Q: What are the target and the starting binder?

A: The target, a thiamine-binding protein domain-containing protein from Emiliania huxleyi, or possibly one domain of it, is: MSLIADIQVVPSPTGTEADCFKHVNAAIAVITASGLKHSVGALGTTVEGRADAVWRVAREAFDACLKSGAEKELMYLKLYRGDHTQPASVPKRREAPPDERPPRGRPPKGKACVPSLGRAGWVAAD

The starting antibody Fv, numbered sequentially along each chain, is: VH: QVQLKQSGPGLVQPSQSLSITCTVSGFSPIYLVAHWVRQSPGKGLEWLGVIFSDGEKLYNTPFTSRLSINKDNSKSQVFFKMNSLQSNDTAIYYCARAKGTETEEFDYWGQGTLVTVSA VL: DILLTQSPVILSVSPGERVSFSCRASQSVGLYLHWYQQRTNGSPRLLIKYAKELVDGIPSRFSGSGSGTDFTLSINSVESEDIADYYCQQSDDLPLTFGAGTKLELK

Backbone model:
């Protein structure tokens, strides 16, 4: 049976000084490597697949943040199970550019990271 | 450019162990999920088991007592071992890559290893 | 275990004809059904994934349809290189299972 999940990880911290979304991106990397149909959105990542695969990916995404170095973590998980014809529920692939994944590395001069529960990215430092 | 290259063919005596090495190139071994499938005239294509990217394993129920799958990421190798072979274990054994760590469509296969168990 | 029943056992066609392969599952597998080609002395080759998705590098004469329990692989104009065995495989539940195959031959 097919399952759709929306997975939002909120690790604390979200990354390191040199790579401030390192831990969030570690979770996204797990989802990407899964091969499951997915879409990285502003707040979370939607995935679709066989139920045991979706549950495992959610667990592994949560674990990836902690293994990457996060001290603690909140995960929001929204699940849907229903009769649907794949692949219309989640896009099979994106042409390019890719999804809304957080940036990597150190913030540029004059920028700061967006707080963990919002959209990951750079904002003007104040 | 992904390739799965299997160790050569083997003649195996009854009750002995079978060992096959699958060497992977063109793909990062830390994301590798490798399945083993055999093909025989009597049973066709038969799924044997899997080793996931994190090293967890699942074996098809008839083989749980005698099958061992392991991997060594530093060598980009997956190891298949099956004990106590009988004549009905004669088959071509394949390693196959799942495209994703949680999917089971096999986009790359090894060349196959013919294993003959004498009666 | 989910049983996949392929029919017919053998398909004999002339070059240029359209041919269809049937695969029926003992229970619904949704779209988690994949098709493989295996030429003599070759390894299986993935043609169609998730019932309908053509794999990159596979000729467009191949197509797949169906969902649930009834699935079809089609070749709209058979070529001599298509002589092979064709297998379906489900990935909805463990253990993963394959059909017994359909042999395609030319008249």
């Amino acid at each position: 049976m097919s399952l759709i999940a929306d997975i939002q990880v909120v690790p604390s911290p979200t990354g390191t000084e040199a790579d401030c979304f390192k831990h969030v991106n570690a979770a996204i990397a797990v989802i990407t490597a899964s091969g499951l149909k997915h879409s990285v959105g502003a707040l979370g990542t939607t995935v679709e697949g066989r139920a045991d695969a979706v549950w495992r990916v959610a667990r592994e995404a949560f674990d990836a943040c902690l293994k990457s170095g996060a001290e603690k973590e909140l995960m929001y998980l929204k699940l849907y199970r229903g009769d649907h014809t794949q692949p219309a529920s989640v896009p099979k692939r994106r042409e390019a550019p890719p999804d809304e994944r957080p940036p990597r590395g150190r913030p540029p001069k004059g920028k700061a990271c967006v707080p963990s529960l919002g959209r990951a990215g750079w904002v003007a430092a104040d | 450019q992904v390739q799965l290259k299997q160790s050569g063919p083997g003649l195996v005596q009854p009750s002995q162990s079978l060992s096959i090495t699958c060497t992977v190139s063109g793909f990062s071994p830390i994301y590798l999920v490798a399945h083993w499938v055999r093909q025989s005239p009597g049973k066709g294509l038969e799924w044997l088991g899997v080793i996931f990217s994190d090293g967890e394993k699942l074996y098809n129920t008839p083989f749980t007592s005698r099958l061992s799958i392991n991997k060594d990421n530093s060598k980009s190798q997956v190891f298949f071992k099956m004990n106590s072979l009988q004549s009905n274990d004669t088959a071509i054994y394949y390693c196959a890559r799942a495209k994703g760590t949680e999917t089971e469509e096999f986009d790359y296969w090894g060349q196959g290893t013919l294993v003959t168990v004498s009666a | 275990d989910i049983l996949l029943t392929q029919s017919p056992v053998i398909l004999s066609v002339s070059p240029g004809e359209r041919v269809s392969f049937s695969c029926r599952a003992s229970q619904s597998v949704g779209l988690y059904l994949h098709w493989y080609q295996q030429r003599t002395n070759g390894s299986p080759r993935l043609l169609i994934k998730y019932a309908k998705e053509l794999v990159d590098g596979i000729p467009s004469r191949f197509s797949g349809s169906g969902s649930g329990t009834d699935f079809t692989l089609s070749i709209n104009s058979v070529e001599s290189e298509d002589i092979a065995d064709y297998y379906c495989q489900q990935s909805d539940d463990l253990p993963l299972t394959f059909g017994a195959g359909t042999k395609l031959e030319l008249k």

Q: Where is the site?

A: It includes the target's helical residues A29, V30, A33 and S34, the loop residues G35 and L36, and a helical stretch from D52 to E60, along with M1 and the strand residues S2, G49 and R50. Every structure and outcome here reflects a model's prediction of the interface rather than a laboratory measurement. The starting design, our first reference, has no reliable pose.

Q: What does VL Y32D do?

A: Predicted binding is weaker. Replacing this CDR-L1 aromatic ring with a short acid leaves the pose uncertain, so no contact explains the drop.

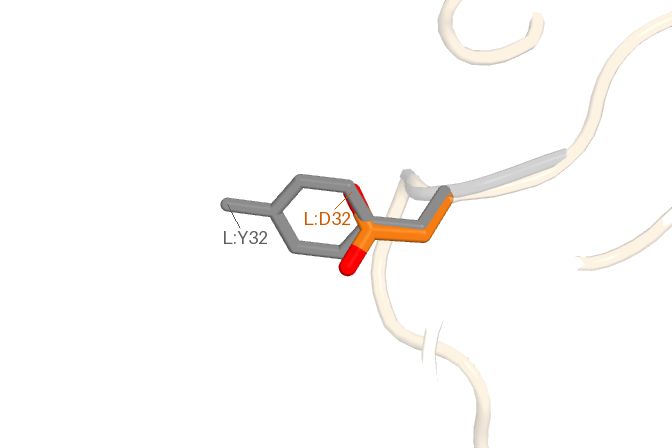
VL Y32D, with the old binder laid onto the new pose and no target residue near enough to draw; close-ups show old side chains in gray, new ones in orange and target residues in blue. These views use one predicted model apiece and draw its polar contacts as dashes; the text goes by what most predictions agree on, which may be fewer bonds.

Q: And VH E102R/VL E53N?

A: The predicted effect is negative. One swap reverses a charge in CDR-H3 and the other removes one in CDR-L2. The pose stays unresolved, and their effects cannot be separated.

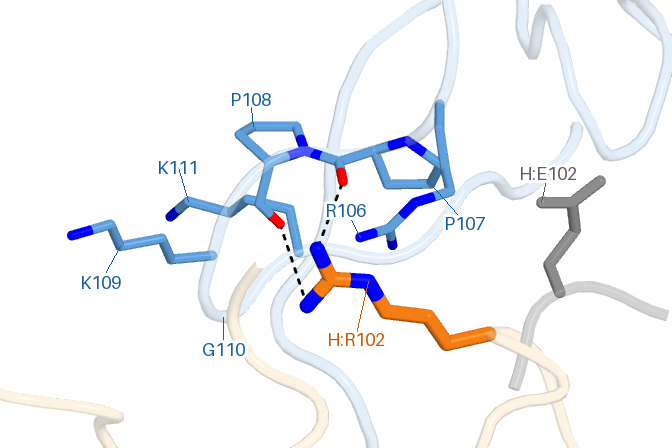
VH E102R near target R106 through K111, with the old binder laid onto the new pose.

Q: How does VL L31K fare?

A: It is a poorer predicted binder. Lysine puts a positive charge in place of a hydrophobic CDR-L1 side chain, but there is no dependable interface to interpret.

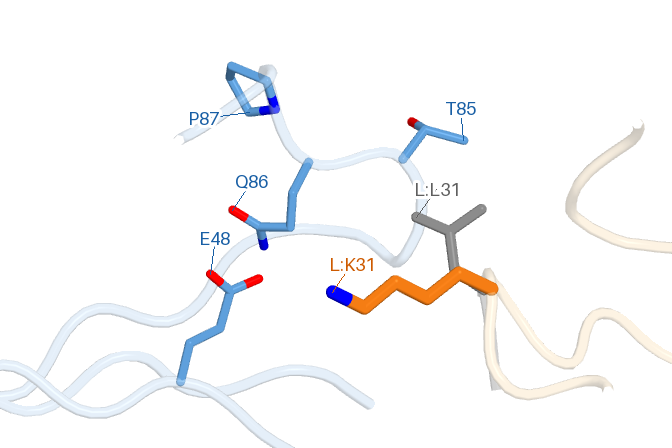
VL L31K with target E48, T85, Q86 and P87.

Q: What about VH F52Y?

A: Predicted binding is about the same. Adding a hydroxyl to this CDR-H2 ring does not settle the pose, and phenylalanine stays.

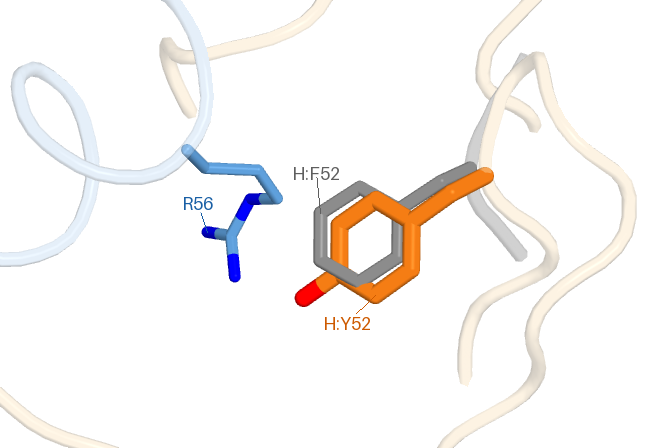
VH F52Y with target R56.

Q: What comes of VH T103I?

A: A predicted loss. Isoleucine keeps threonine's branching at this CDR-H3 position but drops its hydroxyl. With both poses uncertain, the cause is unclear, and the start remains the reference.

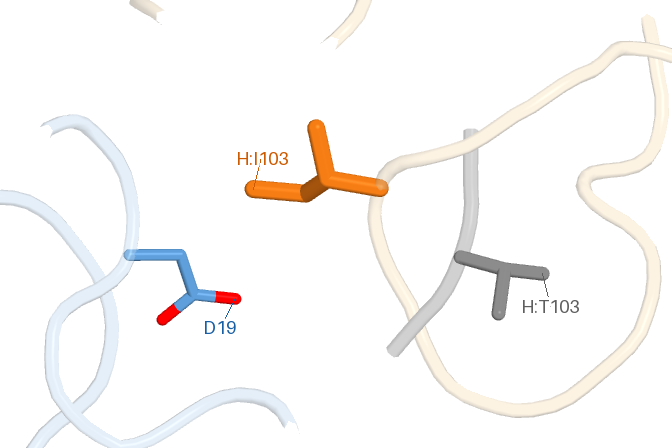
VH T103I near target D19, with the old binder laid onto the new pose.

Q: And VH Y31W?

A: It is predicted to bind better and becomes the reference. Where the tyrosine design had no reliable placement, tryptophan in CDR-H1 rests against target A29, V30 and A33. These small nonpolar side chains offer a helical surface that a broad indole ring can cover, which plausibly anchors the antibody.

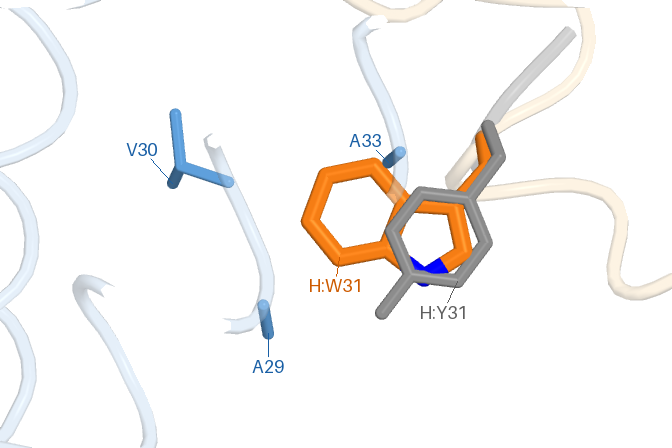
VH Y31W with target A29, V30 and A33.

Q: What happens with VL Y32I?

A: Predicted binding is much weaker. In the reference, VL Y32 lies against target R50 and hydrogen bonds to its backbone. Isoleucine has neither the flat ring nor the hydroxyl, and the pose becomes uncertain, suggesting that hydrophobicity alone is not enough here.

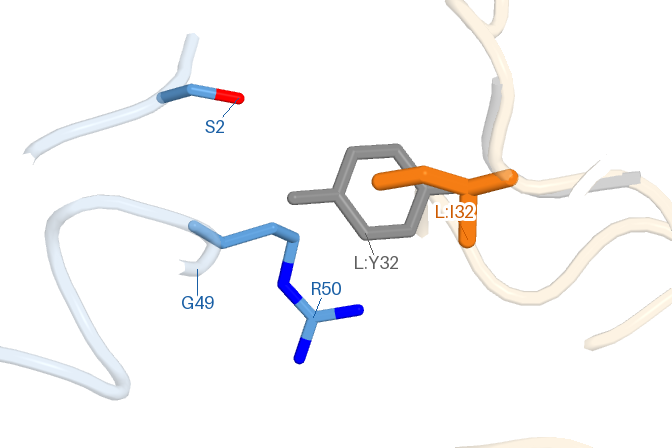
VL Y32I with target S2, G49 and R50, the variant laid onto the earlier design's pose.

Q: How about VH T103Y?

A: The predicted effect is strongly negative. The threonine sits against target G35, and with tyrosine the model no longer places the binder reliably. Glycine lets a partner approach the backbone closely, so a large ring may not fit. The earlier isoleucine is also bulkier than threonine, though it had no clear pose to judge from.

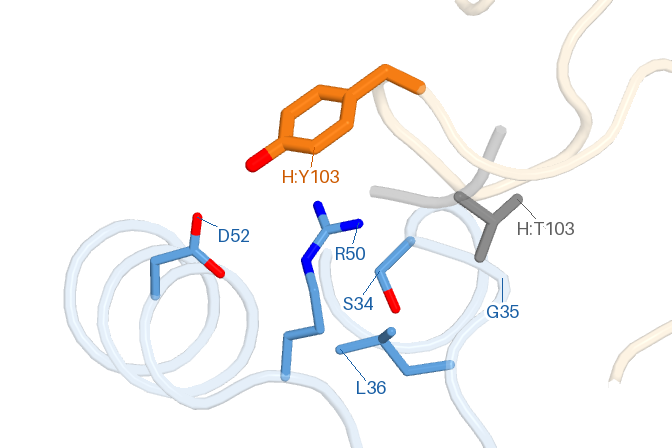
VH T103Y with target S34, G35, L36, R50 and D52, the variant laid onto the earlier design's pose.

Q: And VL Y32N?

A: It is predicted to bind worse, and the pose again becomes uncertain. Asparagine can hydrogen bond, but is probably too short to reproduce tyrosine's packing and backbone bond at target R50. With aspartate and isoleucine also falling short, the position seems to want tyrosine's combination of ring and polar tip.

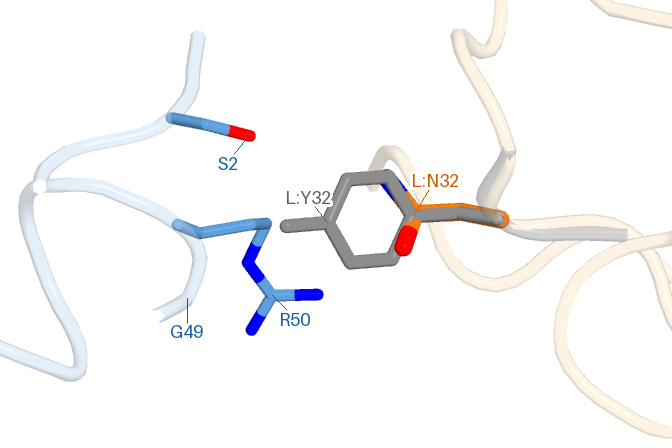
VL Y32N with target S2, G49 and R50, the variant laid onto the earlier design's pose.

Q: What does VH E102L do?

A: It brings a large predicted gain and becomes the reference. The CDR-H3 glutamate formed a salt bridge with target R56 but also sat near the like charge of target E60. Leucine keeps the backbone hydrogen bond to target S34 and the packing on S34, R56 and V57, giving up the salt bridge and the contacts with L36 and A53.

In CDR-H2, VH F52 now leans on target R56, VH E56 pairs with that same arginine, and VH D54 pairs with target R59, while VL Y32 stops packing on target R50. A likely reading is that leucine relieves repulsion and suits the nonpolar surface around V57, while CDR-H2 takes over the charge pairing.

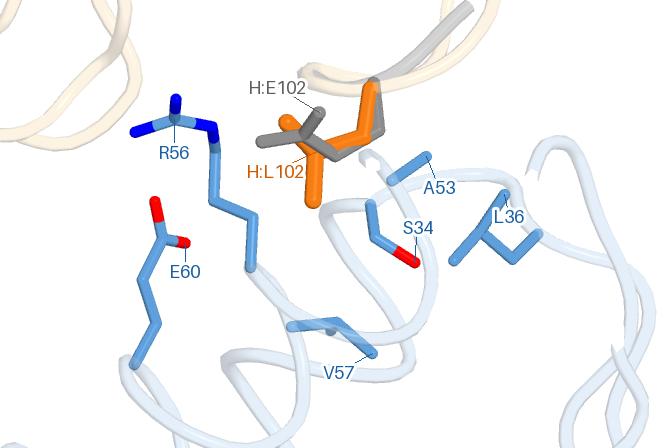
VH E102L with target S34, L36, A53, R56, V57 and E60.

Q: What about VL L94F?

A: The predicted effect is neutral, so leucine stays. Either side chain at this CDR-L3 position lies against target R50. VL Y32 regains its packing on R50 while VH T103 loses touch with target L36, and the ring offers no net advantage.

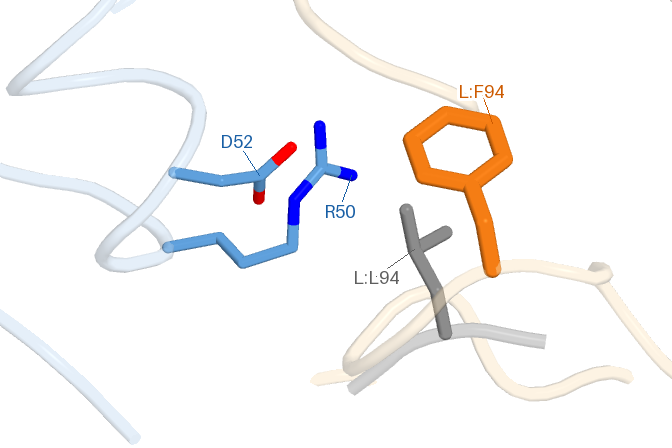
VL L94F with target R50 and D52.

Q: How does VH L102Y fare?

A: It is a far poorer predicted binder. Tyrosine keeps leucine's contacts, adds packing on target A53 and E60, and hydrogen bonds to E60. However, VH W31 loses target A29 and VL Y32 loses target G49. The larger ring may shift the antibody away from its other footholds, so extra local contacts need not improve the whole interface.

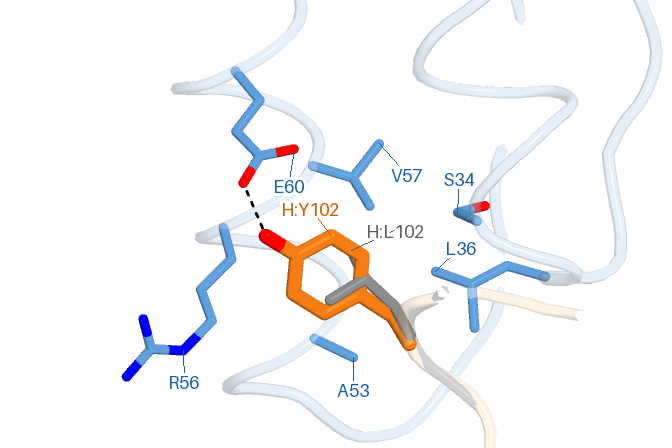
VH L102Y with target S34, L36, A53, R56, V57 and E60.

Q: And VH G100N/L102V?

A: A large predicted loss, with no reliable pose left. In the reference, VH G100 just grazes target A33, S34 and G35, and VH L102 reaches target R56 and V57. Asparagine could crowd the loop or alter its shape, and valine could be too short, but neither swap is seen alone.

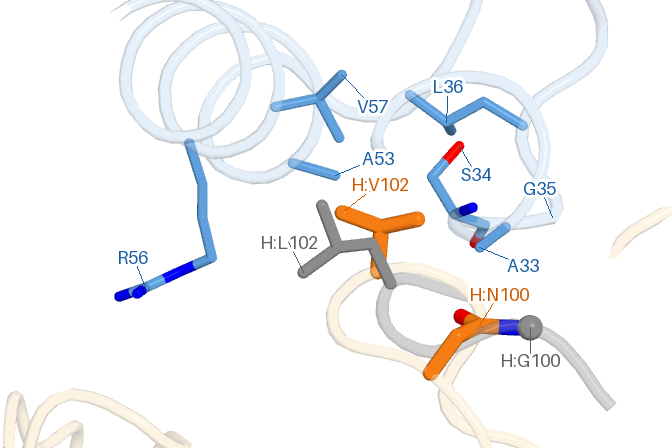
VH G100N/L102V with target A33, S34, G35, L36, A53, R56 and V57.

Q: What comes of VH D54N/D107L?

A: Predicted binding is stronger, and both swaps enter the reference. VH D54 had a salt bridge with target R59 but lay close to the negative E60. Asparagine gives up the bridge and packs against E60 without repelling it. VH position 107, in CDR-H3, makes no lasting target contact as either residue. Meanwhile VL Y32 regains packing on target R50, and VH T103 loses target L36.

Relief of repulsion is a plausible reason, but an indirect effect of VH L107 on the loop is possible too, so the credit belongs to the pair.

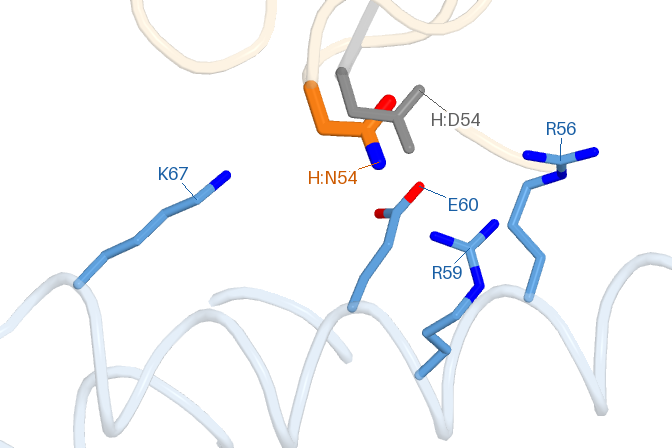
VH D54N with target R56, R59, E60 and K67.

Q: What does VH L102E/E104D do?

A: Predicted binding is essentially unchanged, and the reference stands. VH E102 recovers its salt bridge with target R56 and its packing on L36 and A53, while the shorter VH D104 keeps the salt bridge with target R50. VH N54 gains a hydrogen bond to target E60, VH T103 touches target L36, and VL D92 gains a backbone hydrogen bond with target M1. Against that, VL Y32 loses its hold on target G49 and R50.

This time the glutamate shows no close approach to target E60. Leucine's earlier advantage may therefore depend on its surroundings, though the accompanying swap blurs the comparison.

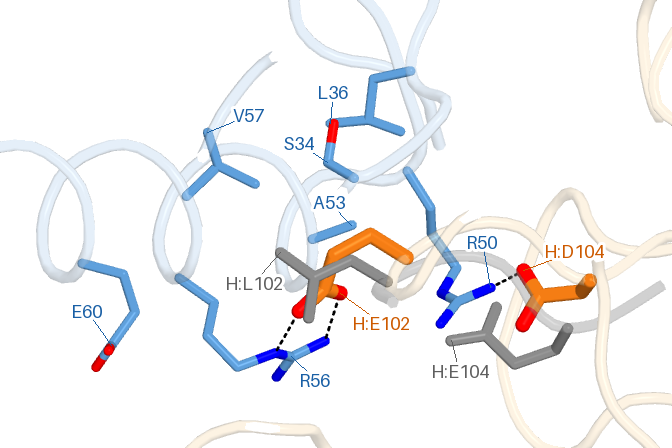
VH L102E/E104D with target S34, L36, R50, A53, R56, V57 and E60.

Q: And VH L58F/L102P?

A: This candidate is predicted to bind much worse. VH position 58, in CDR-H2, only brushes target R56 with either side chain. Proline at VH 102 packs on target S34, L36 and A53, but loses R56, V57 and the backbone hydrogen bond to S34. VH S53 gains a hydrogen bond to target E60, while VH T103 loses target G35 and VL Y32 loses target G49. Proline has no backbone NH to donate and restricts the loop, making it the likelier cause, although the pair does not isolate it.

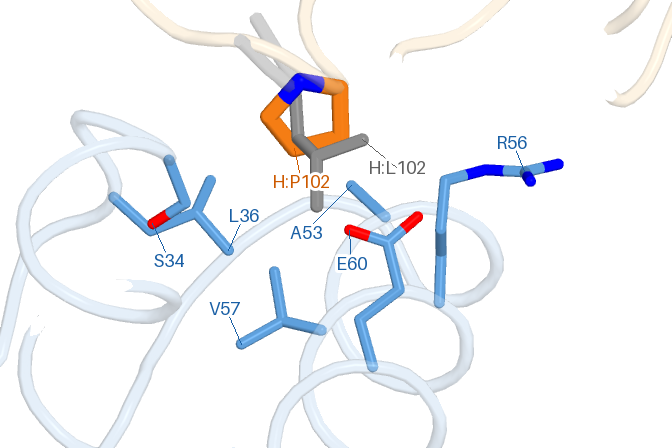
VH L102P with target S34, L36, A53, R56, V57 and E60.

Q: Which design is best overall?

A: The one carrying VH Y31W/D54N/E102L/D107L, with VL unchanged. It has a confidently modelled interface and is a far better predicted binder than the start: VH: QVQLKQSGPGLVQPSQSLSITCTVSGFSPIWLVAHWVRQSPGKGLEWLGVIFSNGEKLYNTPFTSRLSINKDNSKSQVFFKMNSLQSNDTAIYYCARAKGTLTEEFLYWGQGTLVTVSA VL: DILLTQSPVILSVSPGERVSFSCRASQSVGLYLHWYQQRTNGSPRLLIKYAKELVDGIPSRFSGSGSGTDFTLSINSVESEDIADYYCQQSDDLPLTFGAGTKLELK

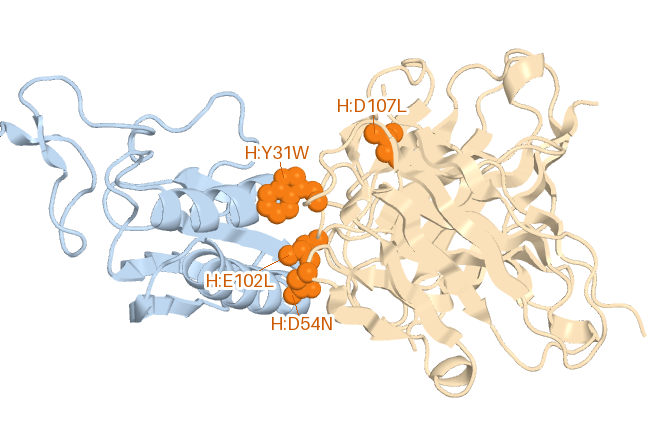
The final complex, with the target in pale blue, the binder in pale orange and the side chains that differ from the start as orange spheres.

Q: What does this target want from a binder?

A: The predictions favor a broad aromatic at VH 31, tryptophan over target A29, V30 and A33. They favor a close-fitting CDR-H3, with VH T101 hydrogen bonding to the backbone of target A33 and S34, VH L102 bonding to S34 and covering R56 and V57, and compact VH T103 against target G35.

Acids suit the target's arginines: VH E104 pairs with R50, and VH E56 with R56 and R59, while VH F52 packs on R56. Beside target E60, the best design has neutral VH N54. On the light chain, the predictions favor tyrosine at VL 32 against target G49 and R50, with VL S91 hydrogen bonding to R50 and VL D92 to target M1.

They disfavor replacing VL Y32 with a smaller side chain and putting tyrosine at VH 102 or 103. On less direct evidence, it also seems best to avoid acids crowding target E60, proline at VH 102, and enlarging VH G100 while shortening VH L102.